# Side-chain changes in a minibinder against an Arc family DNA-binding protein

The target is an Arc family DNA-binding protein from Enterobacterales.

Target sequence: MARDEPKVNIRLPQELKDKLHALALKNKRSVNAEVVSAIEKAVELPTDDEEFEILKQERDSVNNDFWKNAKITDGVHLDERLKRLDEIAERLEKLTQKPT

Starting binder sequence: SRREELLADNKRSAIENVNRLAEIAEKFYPGPHSPEEKLHLAERIYKLAKREKDIAEDPSVDDALERIKETYEKAKAAVEAAAQ

Here is the predicted structure of the unmutated complex.
């Protein structure tokens, strides 16, 4: 990578800094490479807000399918959609709760 | 903040969902389903509507929820009558 890559200044508790250095040594790579790898892994997971948006989009799609689908009175189709909406509502509820 | 926007949008969607569930309940119920199938579907609709009402936190959905409850009670009574 070029020397002009952006820098971020962070403060680490001394104990965590020592563990980071030990991990980098264990993995036979620089501390910078170790941190970049950990951040790449962390940002790969959706945040709670990103998961919320994905699930809300799916809920909107399922609801739109209800209104446009001529099979709205088809019992099997209705049951499948209601089950998915219930699952989404449950997950959205957990994502909007404060830690309890 | 972004989270406050997501929560507000989720409440708005939940209000719409309760109203849509009431419409679905009233459209499916006259159909050619068995009493037991009607009860199963009406119960699922009612359960989901109660969850959406809790998200909405808005009294404007109370009429729609009552319509869904009425459909569920009709389905329950029909199963009980068929059992005699």
């Amino acid at each position: 990578m070029a020397r002009d890559e952006p820098k971020v200044n962070i403060r680490l508790p001394q104990e965590l800094k020592d563990k980071l250095h030990a991990l980098a040594l264990k993995n036979k790579r620089s501390v910078n490479a170790e941190v970049v790898s950990a951040i790449e892994k962390a940002v790969e997971l959706p945040t709670d807000d990103e998961e919320f948006e994905i699930l809300k989009q799916e809920r909107d799609s399922v609801n739109n399918d209800f209104w446009k689908n001529a099979k709205i009175t088809d019992g099997v189709h209705l049951d499948e959609r209601l089950k998915r909406l219930d699952e989404i509502a449950e997950r959205l509820e957990k994502l909007t709760q404060k830690p309890t | 903040s972004r989270r406050e926007e997501l929560l507000a949008d989720n409440k708005r969607s939940a209000i719409e969902n309760v109203n849509r569930l009431a419409e679905i309940a009233e459209k499916f119920y006259p159909g050619p389903h068995s009493p037991e199938e009607k009860l199963h579907l009406a119960e699922r609709i009612y359960k989901l509507a109660k969850r959406e009402k809790d998200i909405a936190e808005d009294p404007s959905v109370d009429d729609a929820l009552e319509r869904i409850k009425e459909t569920y009670e009709k389905a329950k009574a029909a199963v009980e009558a068929a059992a005699q």

Every structure and effect reported here rests on a computed assessment of the interface, not on measurement.

## 1. R2K

The starting binder is the first lead, and R2 in its first helix forms a salt bridge with target E53. R2K brings no predicted departure from the lead's affinity. Lysine keeps the bridge, so either cation appears to serve. The change is not carried forward.

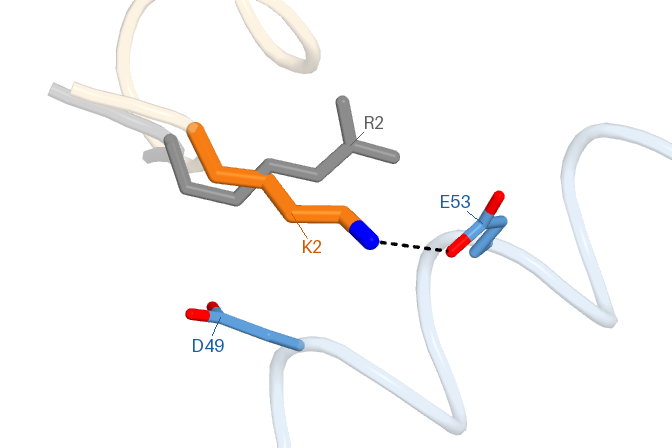
R2K near target D49 and E53, with the old side chain in gray, the new one in orange and target residues in blue. In every panel, a dashed line is a polar contact in that particular model; the discussion ignores those that don't recur across predictions.

## 2. F28A

Binder F28, also in the first helix, rests against target L78. With F28A, the modelled association seems to hold. Alanine makes no lasting target contact, which suggests that the ring contributes little in this background. The lead retains F28.

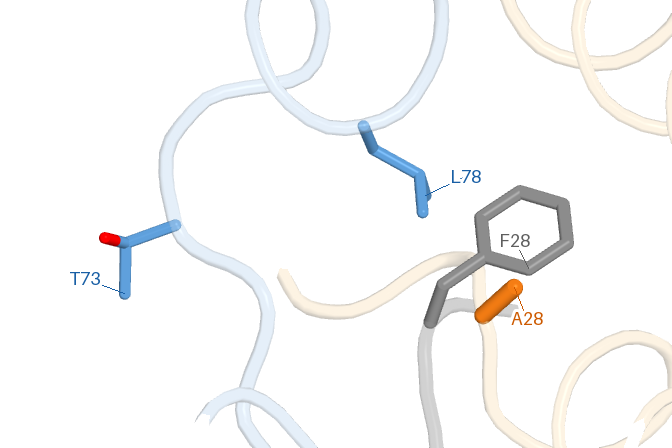
F28A with target T73 and L78.

## 3. R20M

R20, in the binder's first helix, lies against target W67. Carrying R20M, the binder is predicted to bind about as well as the current lead, which stands. Methionine meets target N63 and W67, its flexible chain probably replacing the nonpolar stem of arginine.

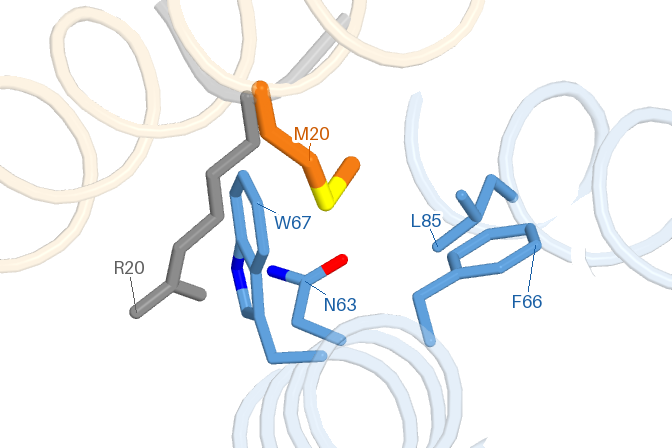
R20M with target N63, F66, W67 and L85.

## 4. R20E

R20E reverses the charge of the same binder residue beside target W67. Once it is introduced, predicted binding is neither tighter nor weaker. Glutamate still lies against the ring, so charge seems unimportant at this position. R20 stays.

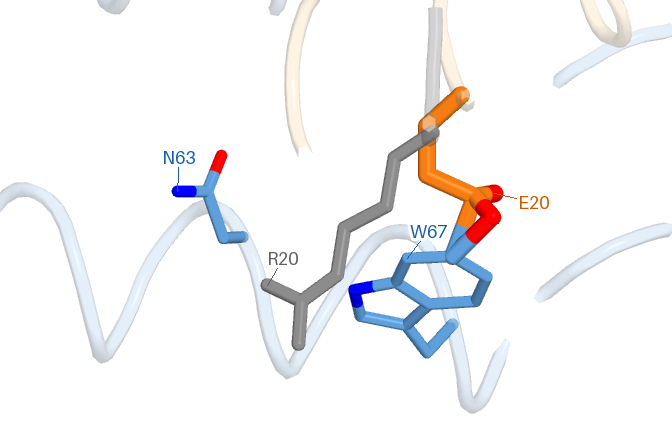
R20E with target N63 and W67.

## 5. H33L

H33, in a binder loop, touches target T73 and hydrogen-bonds to its backbone. Under H33L, computed binding holds steady. Leucine cannot form that bond and settles against target G75, implying that the bond is dispensable or offset by packing. The current lead is unchanged.

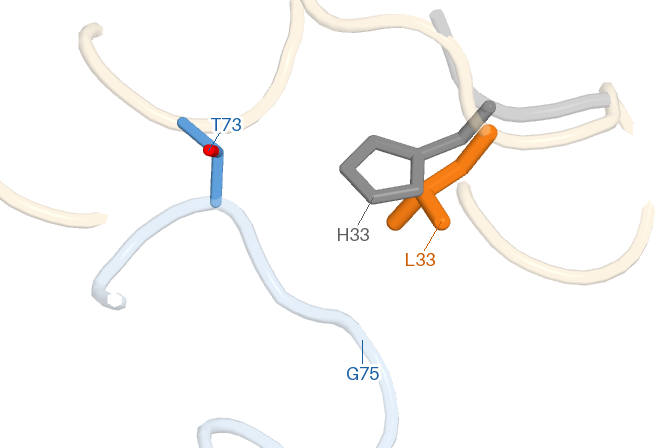
H33L with target T73 and G75.

## 6. S13M

S13, in the binder's first helix, hydrogen-bonds to target K56. The affinity predicted for S13M is level with that of the current lead. Methionine gives up the bond and only grazes target R59, apparently finding little to pack against in this design. Serine is retained.

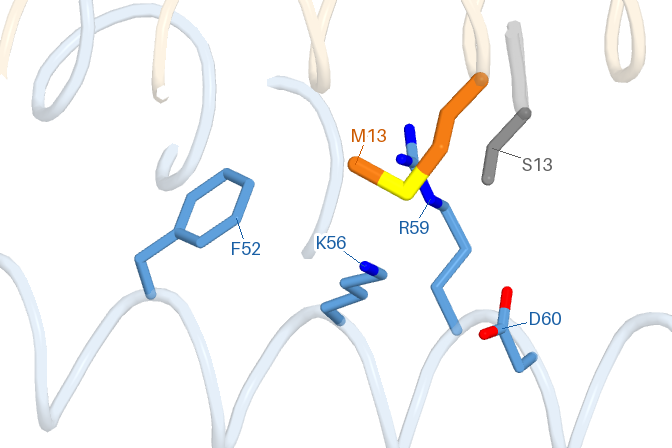
S13M with target F52, K56, R59 and D60.

## 7. E37Q

E37, in the binder's second helix, just brushes target G75. With E37Q, the predicted association appears unaltered, and the change is set aside. Glutamine has no persistent target contact, as fits a position at the rim of the interface.

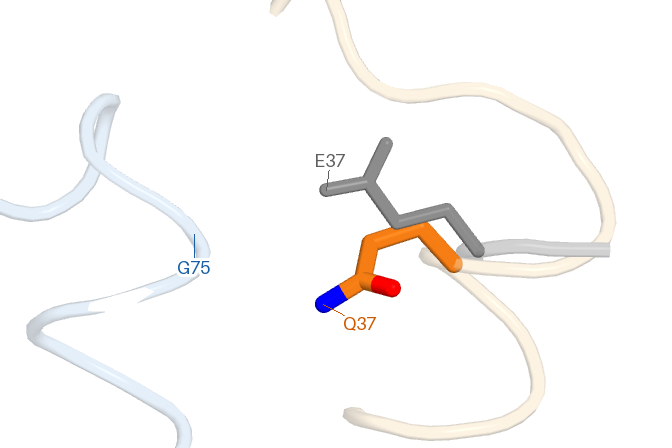
E37Q with target G75.

## 8. E23D

E23, in the binder's first helix, makes marginal contact with target W67. Carrying E23D, the binder matches the current lead in modelled binding. The shorter aspartate sits against the ring, but a carboxylate probably gains little from an aromatic surface. E23 remains.

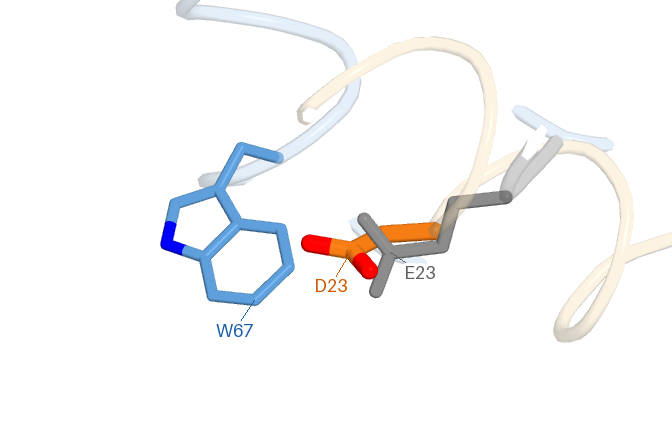
E23D with target W67.

## 9. E23L

E23L makes the same binder position, at the edge of target W67, hydrophobic. The binder is predicted to become neither stronger nor weaker, so the lead stands. Leucine packs against W67 while binder R20 leaves it for target N63, and one contact may simply replace another.

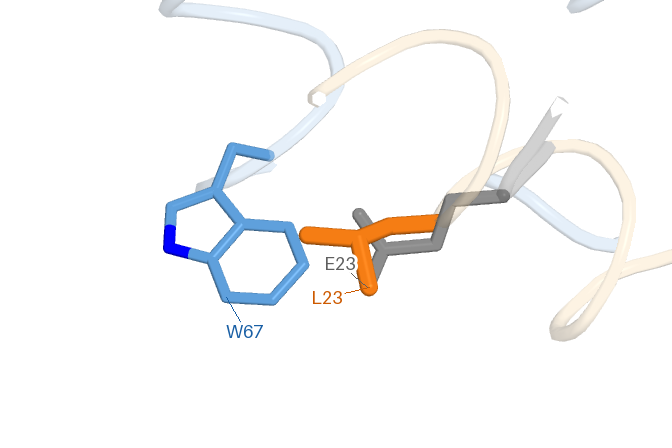
E23L with target W67.

## 10. R44K

R44, in the binder's second helix, forms a salt bridge with target D79 and lies along L82 and K83. Under R44K, predicted binding holds steady. Lysine preserves the contacts with target D79 and L82, which may be the ones that matter. The lead keeps arginine.

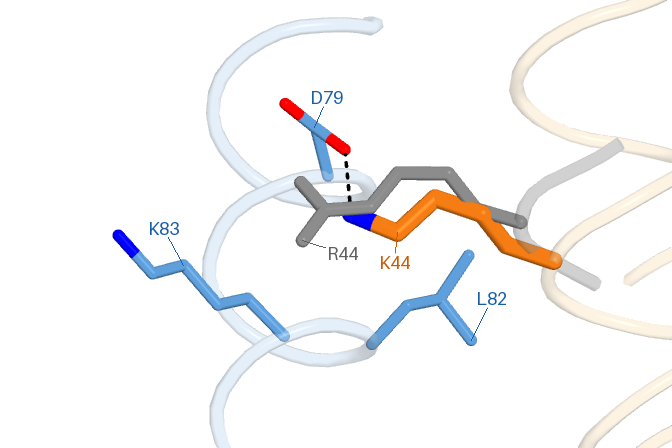
R44K with target D79, L82 and K83.

## 11. R2V

R2V removes the charge through which binder R2 pairs with target E53. The computed affinity stays near that of the current lead, still the starting binder. Valine has no stable target contact, so this bridge near the chain end seems expendable.

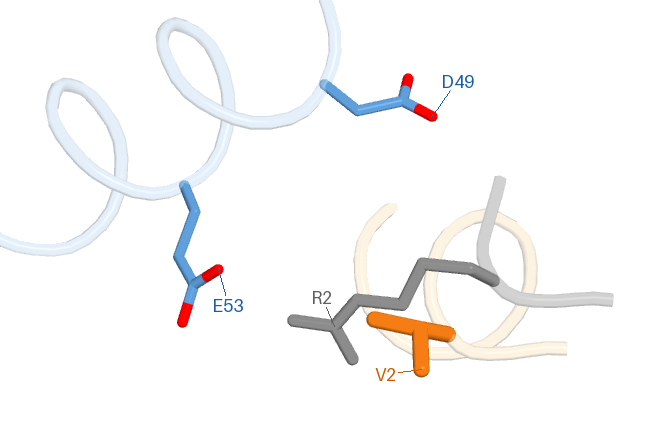
R2V with target D49 and E53.

## 12. D54R

D54, in the binder's second helix, has no consistent contact with the target. With D54R, the predicted association improves greatly. Arginine packs against target E93 and forms a salt bridge with it. Aspartate comes close to that same glutamate in the R20E and R2V designs, so the change probably replaces a latent repulsion with an attraction. This design becomes the current lead.

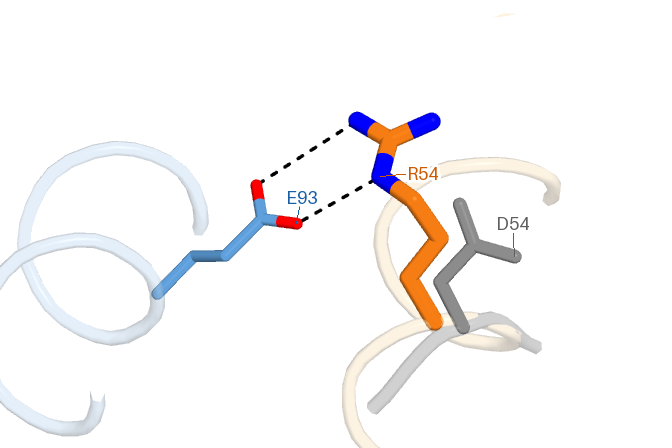
D54R with target E93.

## 13. R54K

R54K substitutes another cation for the binder arginine now paired with target E93. Carrying it, the binder is impaired in predicted binding relative to the current lead. Lysine keeps both the packing and the salt bridge, so the contacts do not explain the decline. The broader guanidinium group may engage a carboxylate better. R54 is retained.

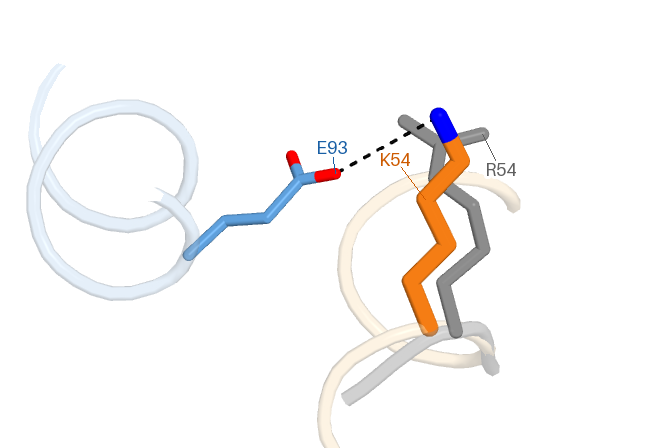
R54K with target E93.

## 14. R51S

Binder R51, one helical turn from R54, forms salt bridges with target D86 and E93 and lies over A89 and E90. Once R51S is introduced, the design is predicted to be a weaker binder. Serine only skims target D86, A89 and E90, and likely lacks the reach and charge that this acidic patch calls for. The change is dropped.

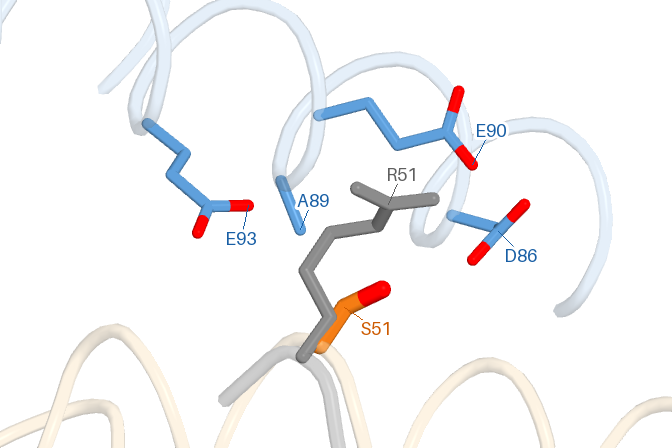
R51S with target D86, A89, E90 and E93.

## 15. L41K

L41, in the binder's second helix, packs against target L78 and D79. Under L41K, modelled binding deteriorates versus the current lead. Lysine keeps those contacts, reaches target G75 and forms a salt bridge with D79. However, binder H40 loses its hydrogen bond to target D79, and binder R44 loses contact with target K83. A charge here may disturb its neighbours and cost more in desolvation than the bridge repays. The change is not adopted.

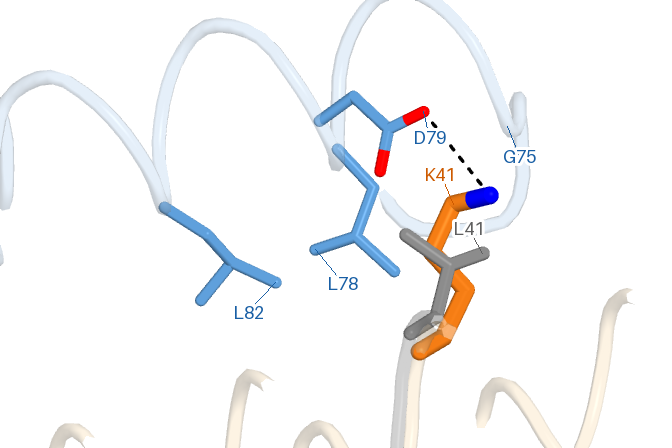
L41K with target G75, L78, D79 and L82.

## 16. I24V

I24, in the binder's first helix, sits in a hydrophobic cluster of target F66, W67, I72 and L78. The affinity expected for I24V is about that of the current lead, which stays. Valine loses only target F66, and the remaining packing appears sufficient.

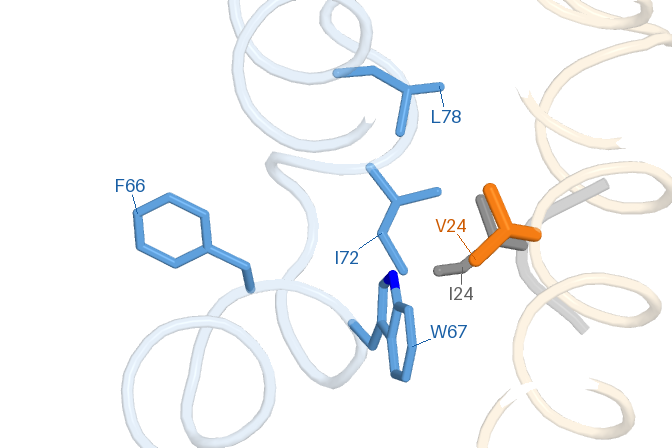
I24V with target F66, W67, I72 and L78.

## 17. S13M

S13M is now made in the lead carrying D54R, where binder S13 only grazes target R59 and D60. With this change, the modelled association seems to improve. Methionine lies along target R59, D60 and N63. Among other shifts, binder N17 gains a hydrogen bond to target W67, and binder N10 trades packing on target F52 for K56.

The same change is neutral in the starting binder, where methionine hardly reaches the target. Its benefit therefore probably depends on how the first helix is seated, although the contacts do not show how distant R54 would influence that. This design becomes the current lead.

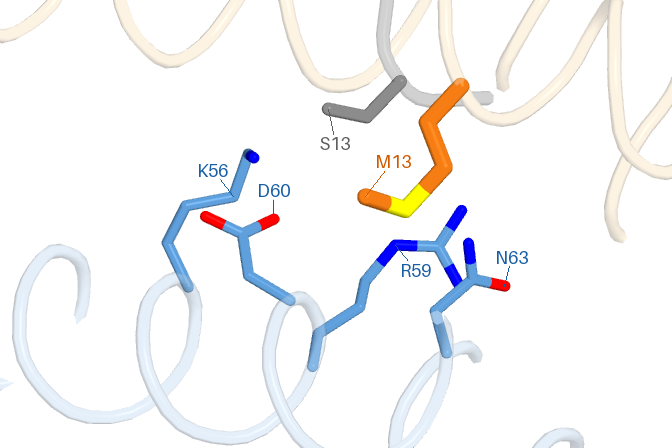
S13M with target K56, R59, D60 and N63.

## 18. L41I

L41I replaces the binder leucine that touches target L78 and D79 with its β-branched isomer. Carrying it, the binder is improved in predicted binding and takes the lead. Isoleucine packs only against target D79, and binder F28 loses a contact with target I72, so the contacts do not account for the gain. A subtler benefit of shape is possible.

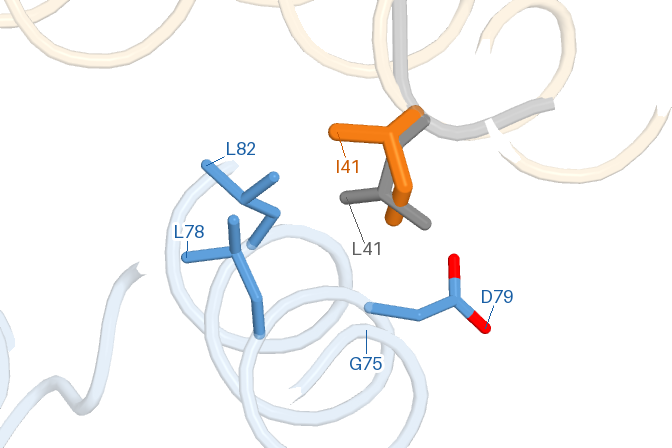
L41I with target G75, L78, D79 and L82.

## The final design and what the target favors

The best design carries S13M+L41I+D54R. It is predicted to bind far better than the starting binder, and its interface is modelled with confidence.

Final binder sequence: SRREELLADNKRMAIENVNRLAEIAEKFYPGPHSPEEKLHIAERIYKLAKREKRIAEDPSVDDALERIKETYEKAKAAVEAAAQ

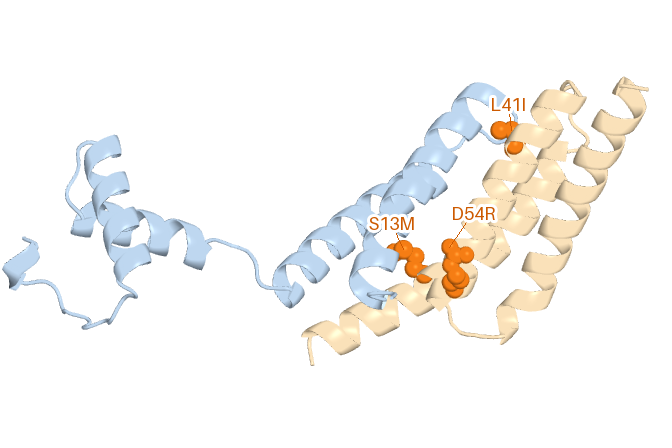
The final complex, with the target in pale blue, the binder in pale orange and the side chains of S13M+L41I+D54R as orange spheres.

The predictions chiefly favor long, positive side chains on the binder's second helix, facing target D86, E90 and E93. Arginine is the best residue tried at binder positions 51 and 54. Further along this face, binder position 44 accepts arginine or lysine opposite target D79, whereas position 41 prefers a nonpolar residue, with isoleucine ahead of leucine.

On the binder's first helix, methionine at position 13 is favored when it can pack along target R59, D60 and N63, as it does with R54 present. Isoleucine or valine at binder position 24 suits the hydrophobic patch around target W67. Binder positions 2, 20, 23, 28, 33 and 37 tolerate the changes tried in the starting background, with no predicted gain.

The predictions argue against aspartate or lysine at binder position 54, against shortening position 51 to serine, and against lysine at position 41, even though it adds a salt bridge.